# Designing an antibody against a Thermomonas acyl carrier protein

The target is an acyl carrier protein from Thermomonas, or possibly one domain of it. Proteins of this family carry growing acyl chains between enzymes.

Target sequence: MQTTDIFEALSALVVERYGTPATPLEPGTRQSDLAIDSILMLDLLMDIEDRFGFRFRSMELPRDPALSDLVALIESSLAAARPGH

The binder is an antibody Fv, made of heavy-chain and light-chain variable domains.

Starting design: VH: EVQLQQSGPELVKPGASVKMSCKASGYTFTDYSINWVKQSHGKSLEWIGRIRPRSGKTFYNQKFKGKATLTVDKSSRTAHMELRSLTSADSALYFCVREFGEGPRGTSYWGQGTTVTVSS VL: DILLTQSPAILSVSPGERVSFSCRASQSVGGLLHWYQQRTNGSPRLVIKYANILDSGIPSRFSGSGSGTDFTLSINSVESEDIADYYCQQQLRSSYTFGGGTKLEIK

Predicted starting complex, target first:
Amino acid sequence: MQTTDIFEALSALVVERYGTPATPLEPGTRQSDLAIDSILMLDLLMDIEDRFGFRFRSMELPRDPALSDLVALIESSLAAARPGH
Amino acid sequence: EVQLQQSGPELVKPGASVKMSCKASGYTFTDYSINWVKQSHGKSLEWIGRIRPRSGKTFYNQKFKGKATLTVDKSSRTAHMELRSLTSADSALYFCVREFGEGPRGTSYWGQGTTVTVSS
Amino acid sequence: DILLTQSPAILSVSPGERVSFSCRASQSVGGLLHWYQQRTNGSPRLVIKYANILDSGIPSRFSGSGSGTDFTLSINSVESEDIADYYCQQQLRSSYTFGGGTKLEIK
Repeated sequence: MQTTDIFEALSALVVERYGTPATPLEPGTRQSDLAIDSILMLDLLMDIEDRFGFRFRSMELPRDPALSDLVALIESSLAAARPGH
Repeated sequence: EVQLQQSGPELVKPGASVKMSCKASGYTFTDYSINWVKQSHGKSLEWIGRIRPRSGKTFYNQKFKGKATLTVDKSSRTAHMELRSLTSADSALYFCVREFGEGPRGTSYWGQGTTVTVSS
Repeated sequence: DILLTQSPAILSVSPGERVSFSCRASQSVGGLLHWYQQRTNGSPRLVIKYANILDSGIPSRFSGSGSGTDFTLSINSVESEDIADYYCQQQLRSSYTFGGGTKLEIK
């Protein structure tokens, strides 16, 4: 799965849960830019798990993560769970 | 081996309710969501909803809110779906499905299906 | 809901021929599109996940391509065991949806 596909999917989940933002979502858009608190972030992470078919081993993220940080977490989680790797 | 064993066929009257089961084995039940899918007479598939067994949290297709209720019994590793206020439109084959899970190249596992026939 | 349109409804080919199944989404689903095979009287079986990843145990003659709204499942040399209905499914939106299916027949 390509990084742009992951970002598009993540952006769609953000819009679905929180509505269309005033400015377009970008890889650099941060949690604080979206006014998402920690409870809402946990709901988003559960949606990610269900869409990409994996479970996070750790729910820890950098403080005020950007969407690119979530994309990287998704990429690393998918890579780590690959059979034979 | 992963298996999802569904309960047997149901012949029911309009207006009644039915509750079917999906018993899971061969894996850690609380690690994977269970989805439910309707198939009308060998035609297109419709996603009904999913349940996370660890928490009991559910997600429903809006079309099936009020129609379907998803639950789990962790002690027996069994998922249940109840359909209420049955009509002839509810006659279908119903599958439980375990998602891909934590292996990113893991496969989905489908039960054998439960046939519901609503006779008028 | 995202509508998935599969075409054609029926594909009829000779053994050994290449066949392609089309799935078009009413809006982008990114790479969150999967393909299932369902043989007569059987349960669906995952073939391709995330647009282009072959599921474990599926023969290498199967492949998937596409992103966004246009997706293709291909079998490069059809065998008699491939007679089945094929469905695409999107997993981007909270209400997952399936295409109407394409039936593969062997002449």

The site spans helices and loops. It includes acidic target residues such as D43, D47 and D50, basic R51 and R55, and nonpolar M1, M46, F52 and L78. Numbering is sequential along each chain and follows no antibody scheme.

Every structure and binding outcome here is a prediction, with no affinity measurement behind it. Each mutant is built from, and compared with, the best design so far, called the incumbent.

## 1. Heavy-chain E102R

Problem: Heavy-chain E102, in CDR-H3, only grazes target G53 and A81. What does reversing its charge with E102R do?

Solution: The mutant ranks lower, and the starting design remains the incumbent. No reliable pose emerges, and the faint original contacts offer little explanation.

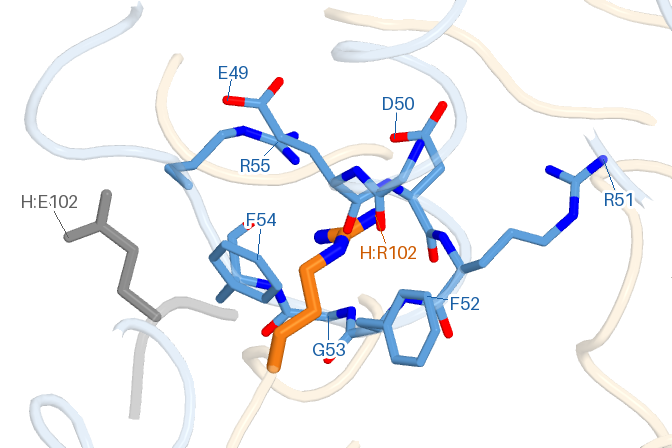
Heavy-chain E102R laid onto the earlier pose near target G53 and R55, with the old side chain gray, the new one orange and target residues blue. Only one of the repeated predictions is pictured each time, with dashes for its possible hydrogen bonds; the discussion ignores those that don't recur across predictions.

## 2. Heavy-chain R105L

Problem: Heavy-chain R105, in CDR-H3, rests against target P83. How does the hydrophobic swap R105L fare?

Solution: Predicted binding is weaker, so the swap is dropped. Leucine could in principle suit a proline neighbor, but the complex is too uncertain to show any such packing.

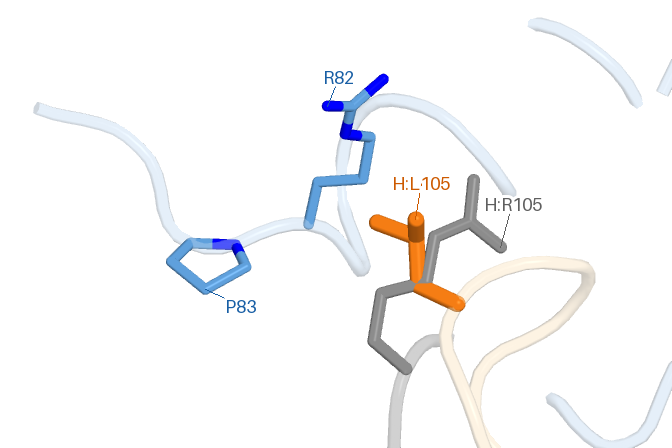
Heavy-chain R105L with target R82 and P83.

## 3. Heavy-chain R105I

Problem: What if the same arginine beside target P83 becomes a beta-branched residue, through heavy-chain R105I?

Solution: This mutant also ranks below the incumbent and lacks a dependable pose. With leucine and isoleucine faring alike, the position may prefer a polar side chain.

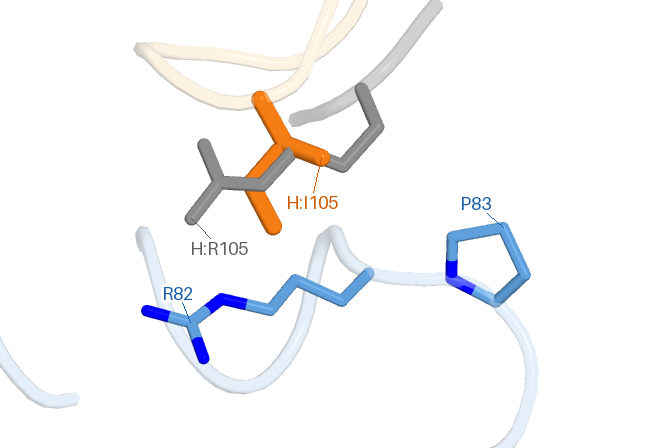
Heavy-chain R105I with target R82 and P83.

## 4. Heavy-chain R50E and E99P

Problem: Heavy-chain R50, in CDR-H2, packs against and salt-bridges target D50 while lying near the like-charged target R51. Heavy-chain E99, in CDR-H3, sits close to that same aspartate. What follows from R50E with E99P?

Solution: The pair weakens predicted binding and is discarded. The binder cannot be placed with confidence. Glutamate may repel target D50, or proline may distort the loop, but their effects cannot be separated.

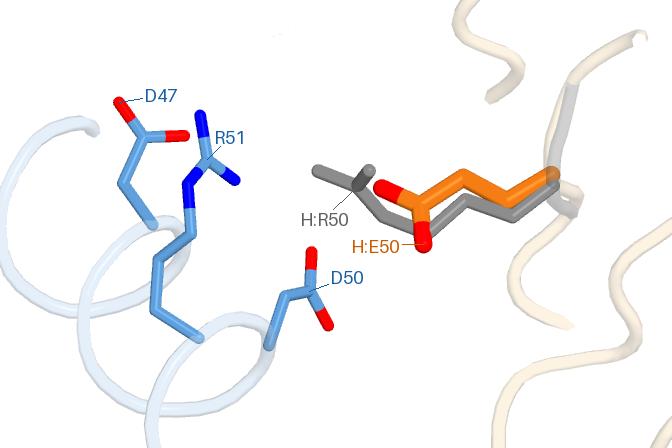
Heavy-chain R50E laid onto the earlier pose, with target D47, D50 and R51.

## 5. Heavy-chain S33T and F100P

Problem: Heavy-chain S33, in CDR-H1, hydrogen-bonds to target R55, and heavy-chain F100, in CDR-H3, brushes target G53. How do S33T and F100P do together?

Solution: They rank lower, leaving the incumbent in place. No trustworthy pose results. Threonine keeps a hydroxyl but adds bulk, while proline removes an aromatic ring and constrains the backbone; either could be responsible.

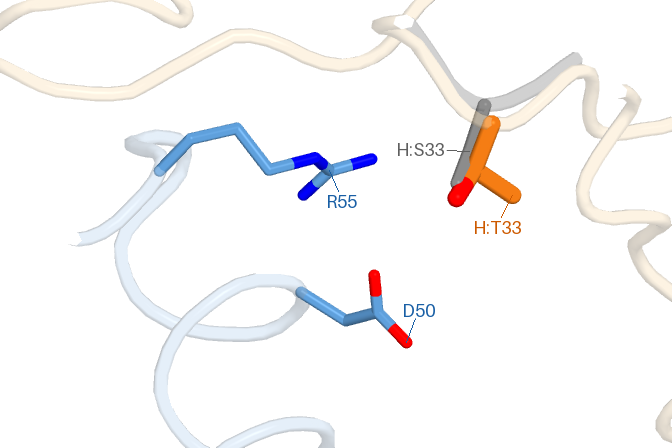
Heavy-chain S33T laid onto the earlier pose, with target D50 and R55.

## 6. Heavy-chain P104R

Problem: Heavy-chain P104, in CDR-H3, lies against target L78 and A81. What comes of the long, charged side chain of P104R?

Solution: Predicted binding weakens, and proline stays. The pose is unresolved, though a charge plausibly fits poorly against these nonpolar residues.

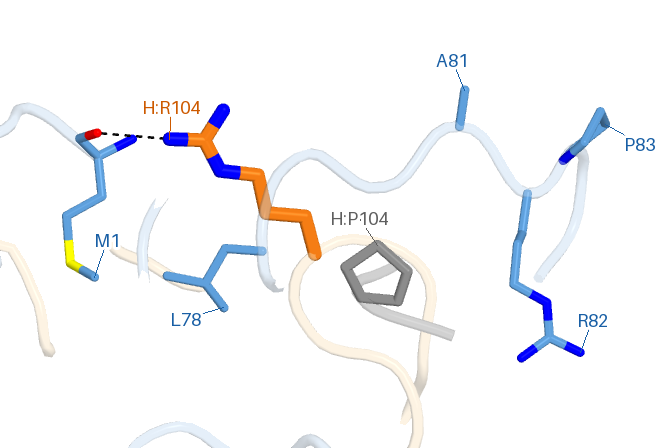
Heavy-chain P104R with target M1, L78, A81, R82 and P83.

## 7. Heavy-chain P104Y

Problem: How does an aromatic swap, heavy-chain P104Y, compare with the proline touching target L78 and A81?

Solution: The mutant ranks far higher and becomes the incumbent. Tyrosine packs against target L78 and A79, hydrogen-bonds to the M1 backbone, and makes a backbone-to-backbone bond with L78. A broad ring tipped with a hydroxyl seems to suit this nonpolar patch bordered by backbone groups.

Nearby, heavy-chain F100 settles onto target G53, and heavy-chain G101 bonds with the target R55 backbone. Heavy-chain R52 trades its salt bridge to target E49 for one to D47 and escapes the like charge of R55, while light-chain Y96 loses its packing against target R51.

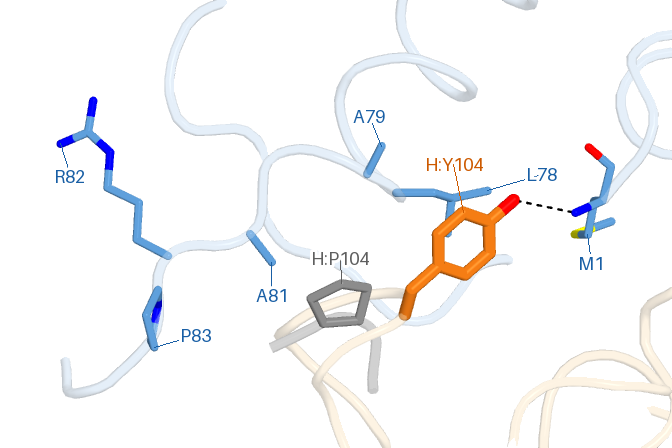
Heavy-chain P104Y with target M1, L78, A79 and A81.

## 8. Heavy-chain Y104I

Problem: Heavy-chain Y104 engages target M1, L78 and A79. What happens with the aliphatic swap Y104I?

Solution: Predicted binding is far weaker, so tyrosine is retained. Isoleucine keeps the backbone bond with target L78 but loses the packing and the bond to M1. Hydrophobicity alone is apparently insufficient: tyrosine's reach, ring or hydroxyl likely matters.

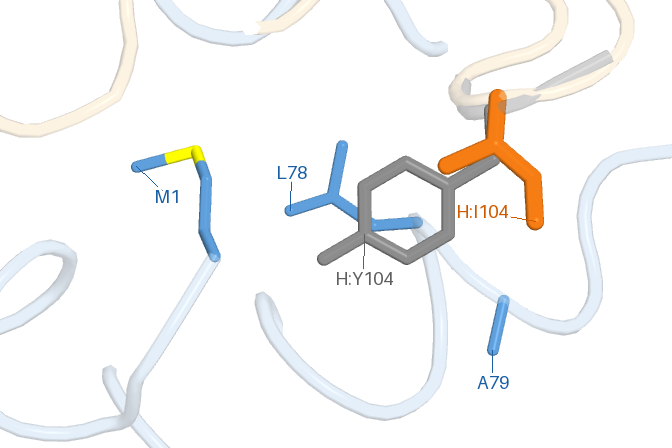
Heavy-chain Y104I with target M1, L78 and A79.

## 9. Heavy-chain F100D

Problem: In the incumbent, heavy-chain F100 packs against target G53. What is the effect of the small, acidic F100D?

Solution: The mutant falls far lower in rank and is set aside. The binder adopts a different pose, in which aspartate makes no lasting target contact. Glycine leaves its backbone exposed for a ring to lie on, so phenylalanine may help seat the loop.

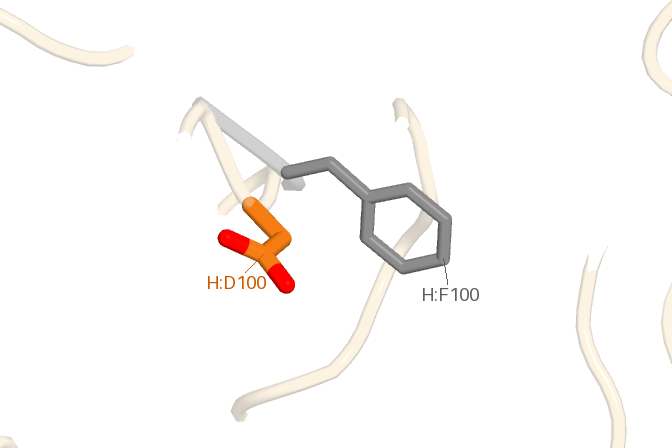
Heavy-chain F100D, with the old binder laid onto the new pose and no target residue close enough to draw.

## 10. Heavy-chain G56D and light-chain Q91T

Problem: Heavy-chain G56, in CDR-H2, has no stable target contact. Light-chain Q91, in CDR-L3, hydrogen-bonds to the backbone of target D50 and R51. How do G56D and Q91T fare together?

Solution: Predicted binding is stronger, and both swaps join P104Y in the new incumbent. The aspartate makes no lasting contact, and threonine only skims target R51. Elsewhere, heavy-chain K57 gains a salt bridge to target D43 and light-chain Y96 packs against R51 again, while heavy-chain G101 loses a backbone bond with target G53. The benefit may be indirect, and neither swap can be credited alone.

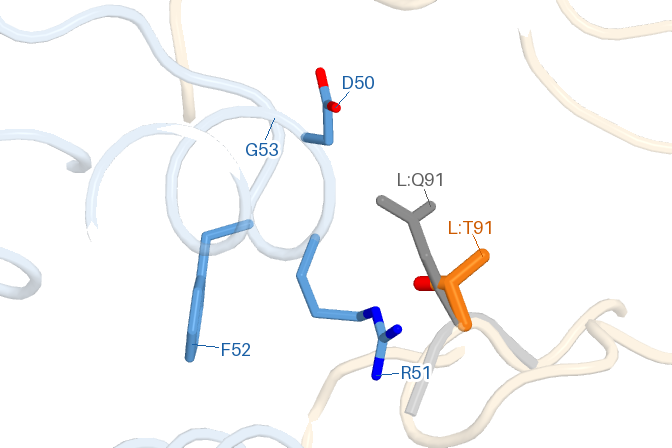
Light-chain Q91T with target D50, R51, F52 and G53.

## 11. Heavy-chain R105S

Problem: Heavy-chain R105 now leans on target A81. What does shortening it with R105S do?

Solution: The rank is about the same, and the incumbent stands. Serine makes only slight contact with A81, so arginine's packing looks dispensable. This fits a preference for polar residues, although leucine and isoleucine were tried in an earlier design.

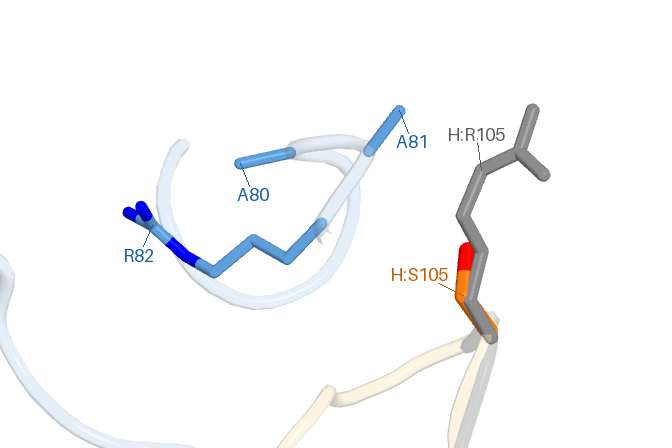
Heavy-chain R105S with target A80, A81 and R82.

## 12. Heavy-chain E99R

Problem: Heavy-chain E99 still sits near the like charge of target D50. How does E99R change the prediction?

Solution: Predicted binding is essentially unchanged, so the swap is not kept. Arginine hydrogen-bonds to the D50 backbone without forming a salt bridge. Heavy-chain R50 picks up target D47 as heavy-chain R52 releases it, and the light chain adds contacts with target R51 and F52. The original repulsion may cost little, or these shifts may cancel out.

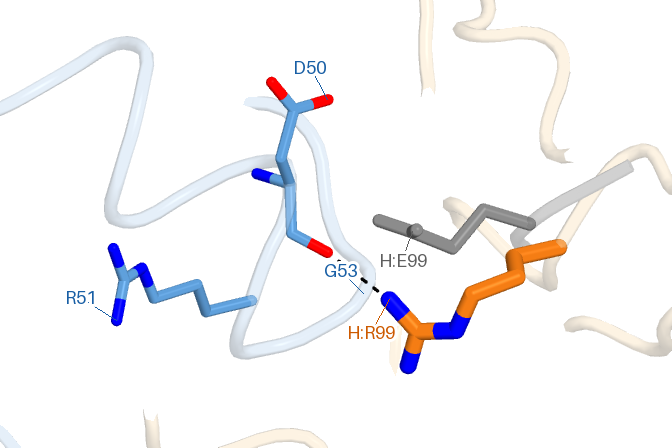
Heavy-chain E99R with target D50, R51 and G53.

## 13. Heavy-chain S55N

Problem: Heavy-chain S55, in CDR-H2, has no persistent target contact. What does the larger polar side chain of S55N bring?

Solution: The mutant ranks roughly level with the incumbent, which stays. Asparagine just reaches target D43 and M46, while heavy-chain R54 and K57 gain salt bridges to target E49 and D47, respectively. These may be too exposed to water to add much.

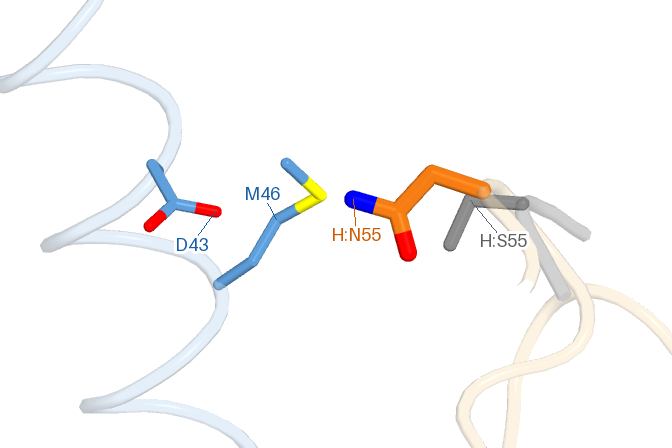
Heavy-chain S55N with target D43 and M46.

## 14. Heavy-chain E99R and light-chain L92Y

Problem: Heavy-chain E99 neighbors target D50. Light-chain L92, in CDR-L3, packs against target A9 and A12, and its backbone bonds to target R51. What results from E99R with L92Y?

Solution: Predicted binding hardly moves, and neither swap is adopted. Arginine again bonds to the D50 backbone. Tyrosine preserves leucine's contacts and extends to target E8, but light-chain S28 loses its hydrogen bond to E8. Other additions, including a salt bridge from heavy-chain D31 to target R55, bring no net gain. Since E99R alone is neutral, tyrosine appears merely tolerated.

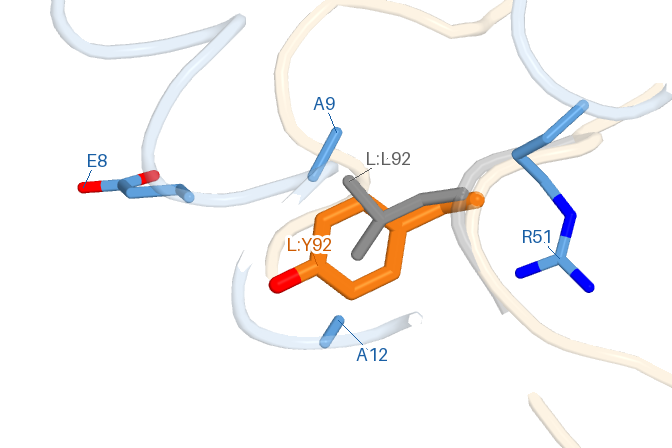
Light-chain L92Y with target E8, A9, A12 and R51.

## 15. Light-chain L32G

Problem: Light-chain L32, in CDR-L1, nestles against target M1 and R51. What happens when L32G removes its side chain?

Solution: Predicted binding becomes far weaker, and the incumbent holds. No convincing pose is found. Leucine probably supplies important packing against methionine and the nonpolar stem of arginine; glycine may also loosen the loop.

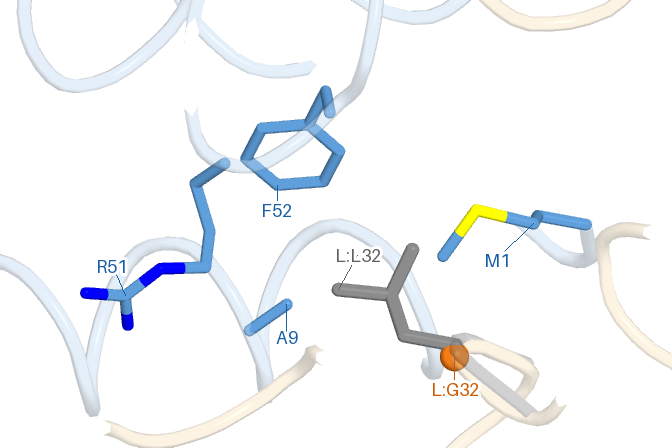
Light-chain L32G laid onto the earlier pose, with target M1, A9, R51 and F52.

## 16. Heavy-chain R52A

Problem: Heavy-chain R52, in CDR-H2, salt-bridges target D47 and D50, packs against M46 and hydrogen-bonds to its backbone. How does R52A compare?

Solution: It ranks lower, so arginine stays. Alanine keeps only a faint contact with target D50, and new packing between light-chain Y50 and target F52 does not compensate. This acidic helix seems to favor a long, positive side chain.

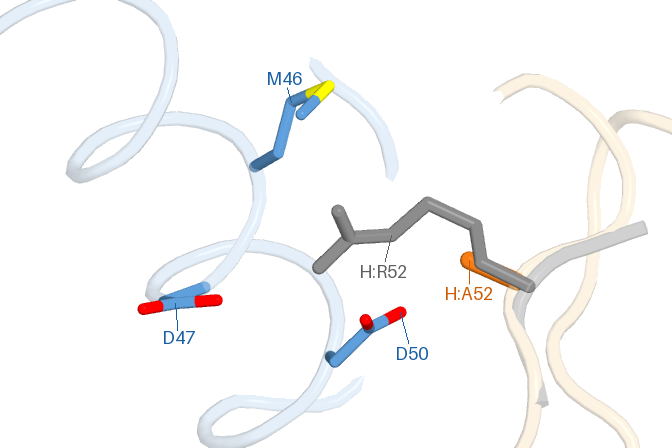
Heavy-chain R52A with target M46, D47 and D50.

## 17. Heavy-chain F59N and light-chain R93Q

Problem: Heavy-chain F59, in CDR-H2, rests on target R17. Light-chain R93, in CDR-L3, lightly touches target A12, E16 and R51. What do F59N and R93Q do together?

Solution: Predicted binding is weaker, and both swaps are dropped. Asparagine loses R17, while glutamine only grazes E16 and R51. Heavy-chain K57 shifts from target D43 to D47, and heavy-chain R52 moves from target D47 to E49, nearing the like-charged R55. Lost ring packing or lost charge near E16 could each contribute.

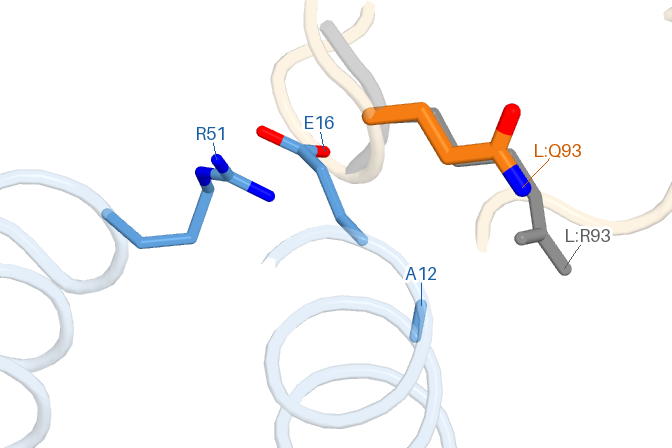
Light-chain R93Q with target A12, E16 and R51.

## What this target wants from a binder

The best design is mutant 10, carrying heavy-chain G56D and P104Y and light-chain Q91T. It ranks far higher than the start, and its interface is predicted with confidence.

Final design: VH: EVQLQQSGPELVKPGASVKMSCKASGYTFTDYSINWVKQSHGKSLEWIGRIRPRSDKTFYNQKFKGKATLTVDKSSRTAHMELRSLTSADSALYFCVREFGEGYRGTSYWGQGTTVTVSS VL: DILLTQSPAILSVSPGERVSFSCRASQSVGGLLHWYQQRTNGSPRLVIKYANILDSGIPSRFSGSGSGTDFTLSINSVESEDIADYYCQQTLRSSYTFGGGTKLEIK

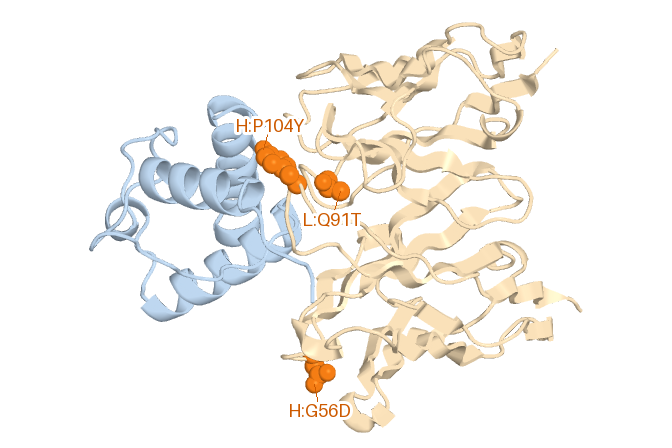
The final complex, with the target pale blue, the binder pale orange and side chains that differ from the start as orange spheres.

The predictions most clearly favor substantial packing side chains: tyrosine at heavy-chain 104 against target M1, L78 and A79, phenylalanine at heavy-chain 100 over target G53, and leucine at light-chain 32 against target M1 and R51.

They also favor positive charge facing target D43, D47 and D50. Heavy-chain R52 has the most direct support, while heavy-chain R50 and K57 form salt bridges but were never changed alone. Heavy-chain D56 and light-chain T91 are favored as a pair. Heavy-chain 55 and 99 and light-chain 92 show some latitude, though extra contacts there bring no predicted gain.

The predictions argue against stripping the side chain from light-chain 32 or heavy-chain 52. In CDR-H3, they disfavor aspartate at 100, arginine at 102, arginine or isoleucine at 104, and leucine or isoleucine at 105, where serine is tolerated in the later design.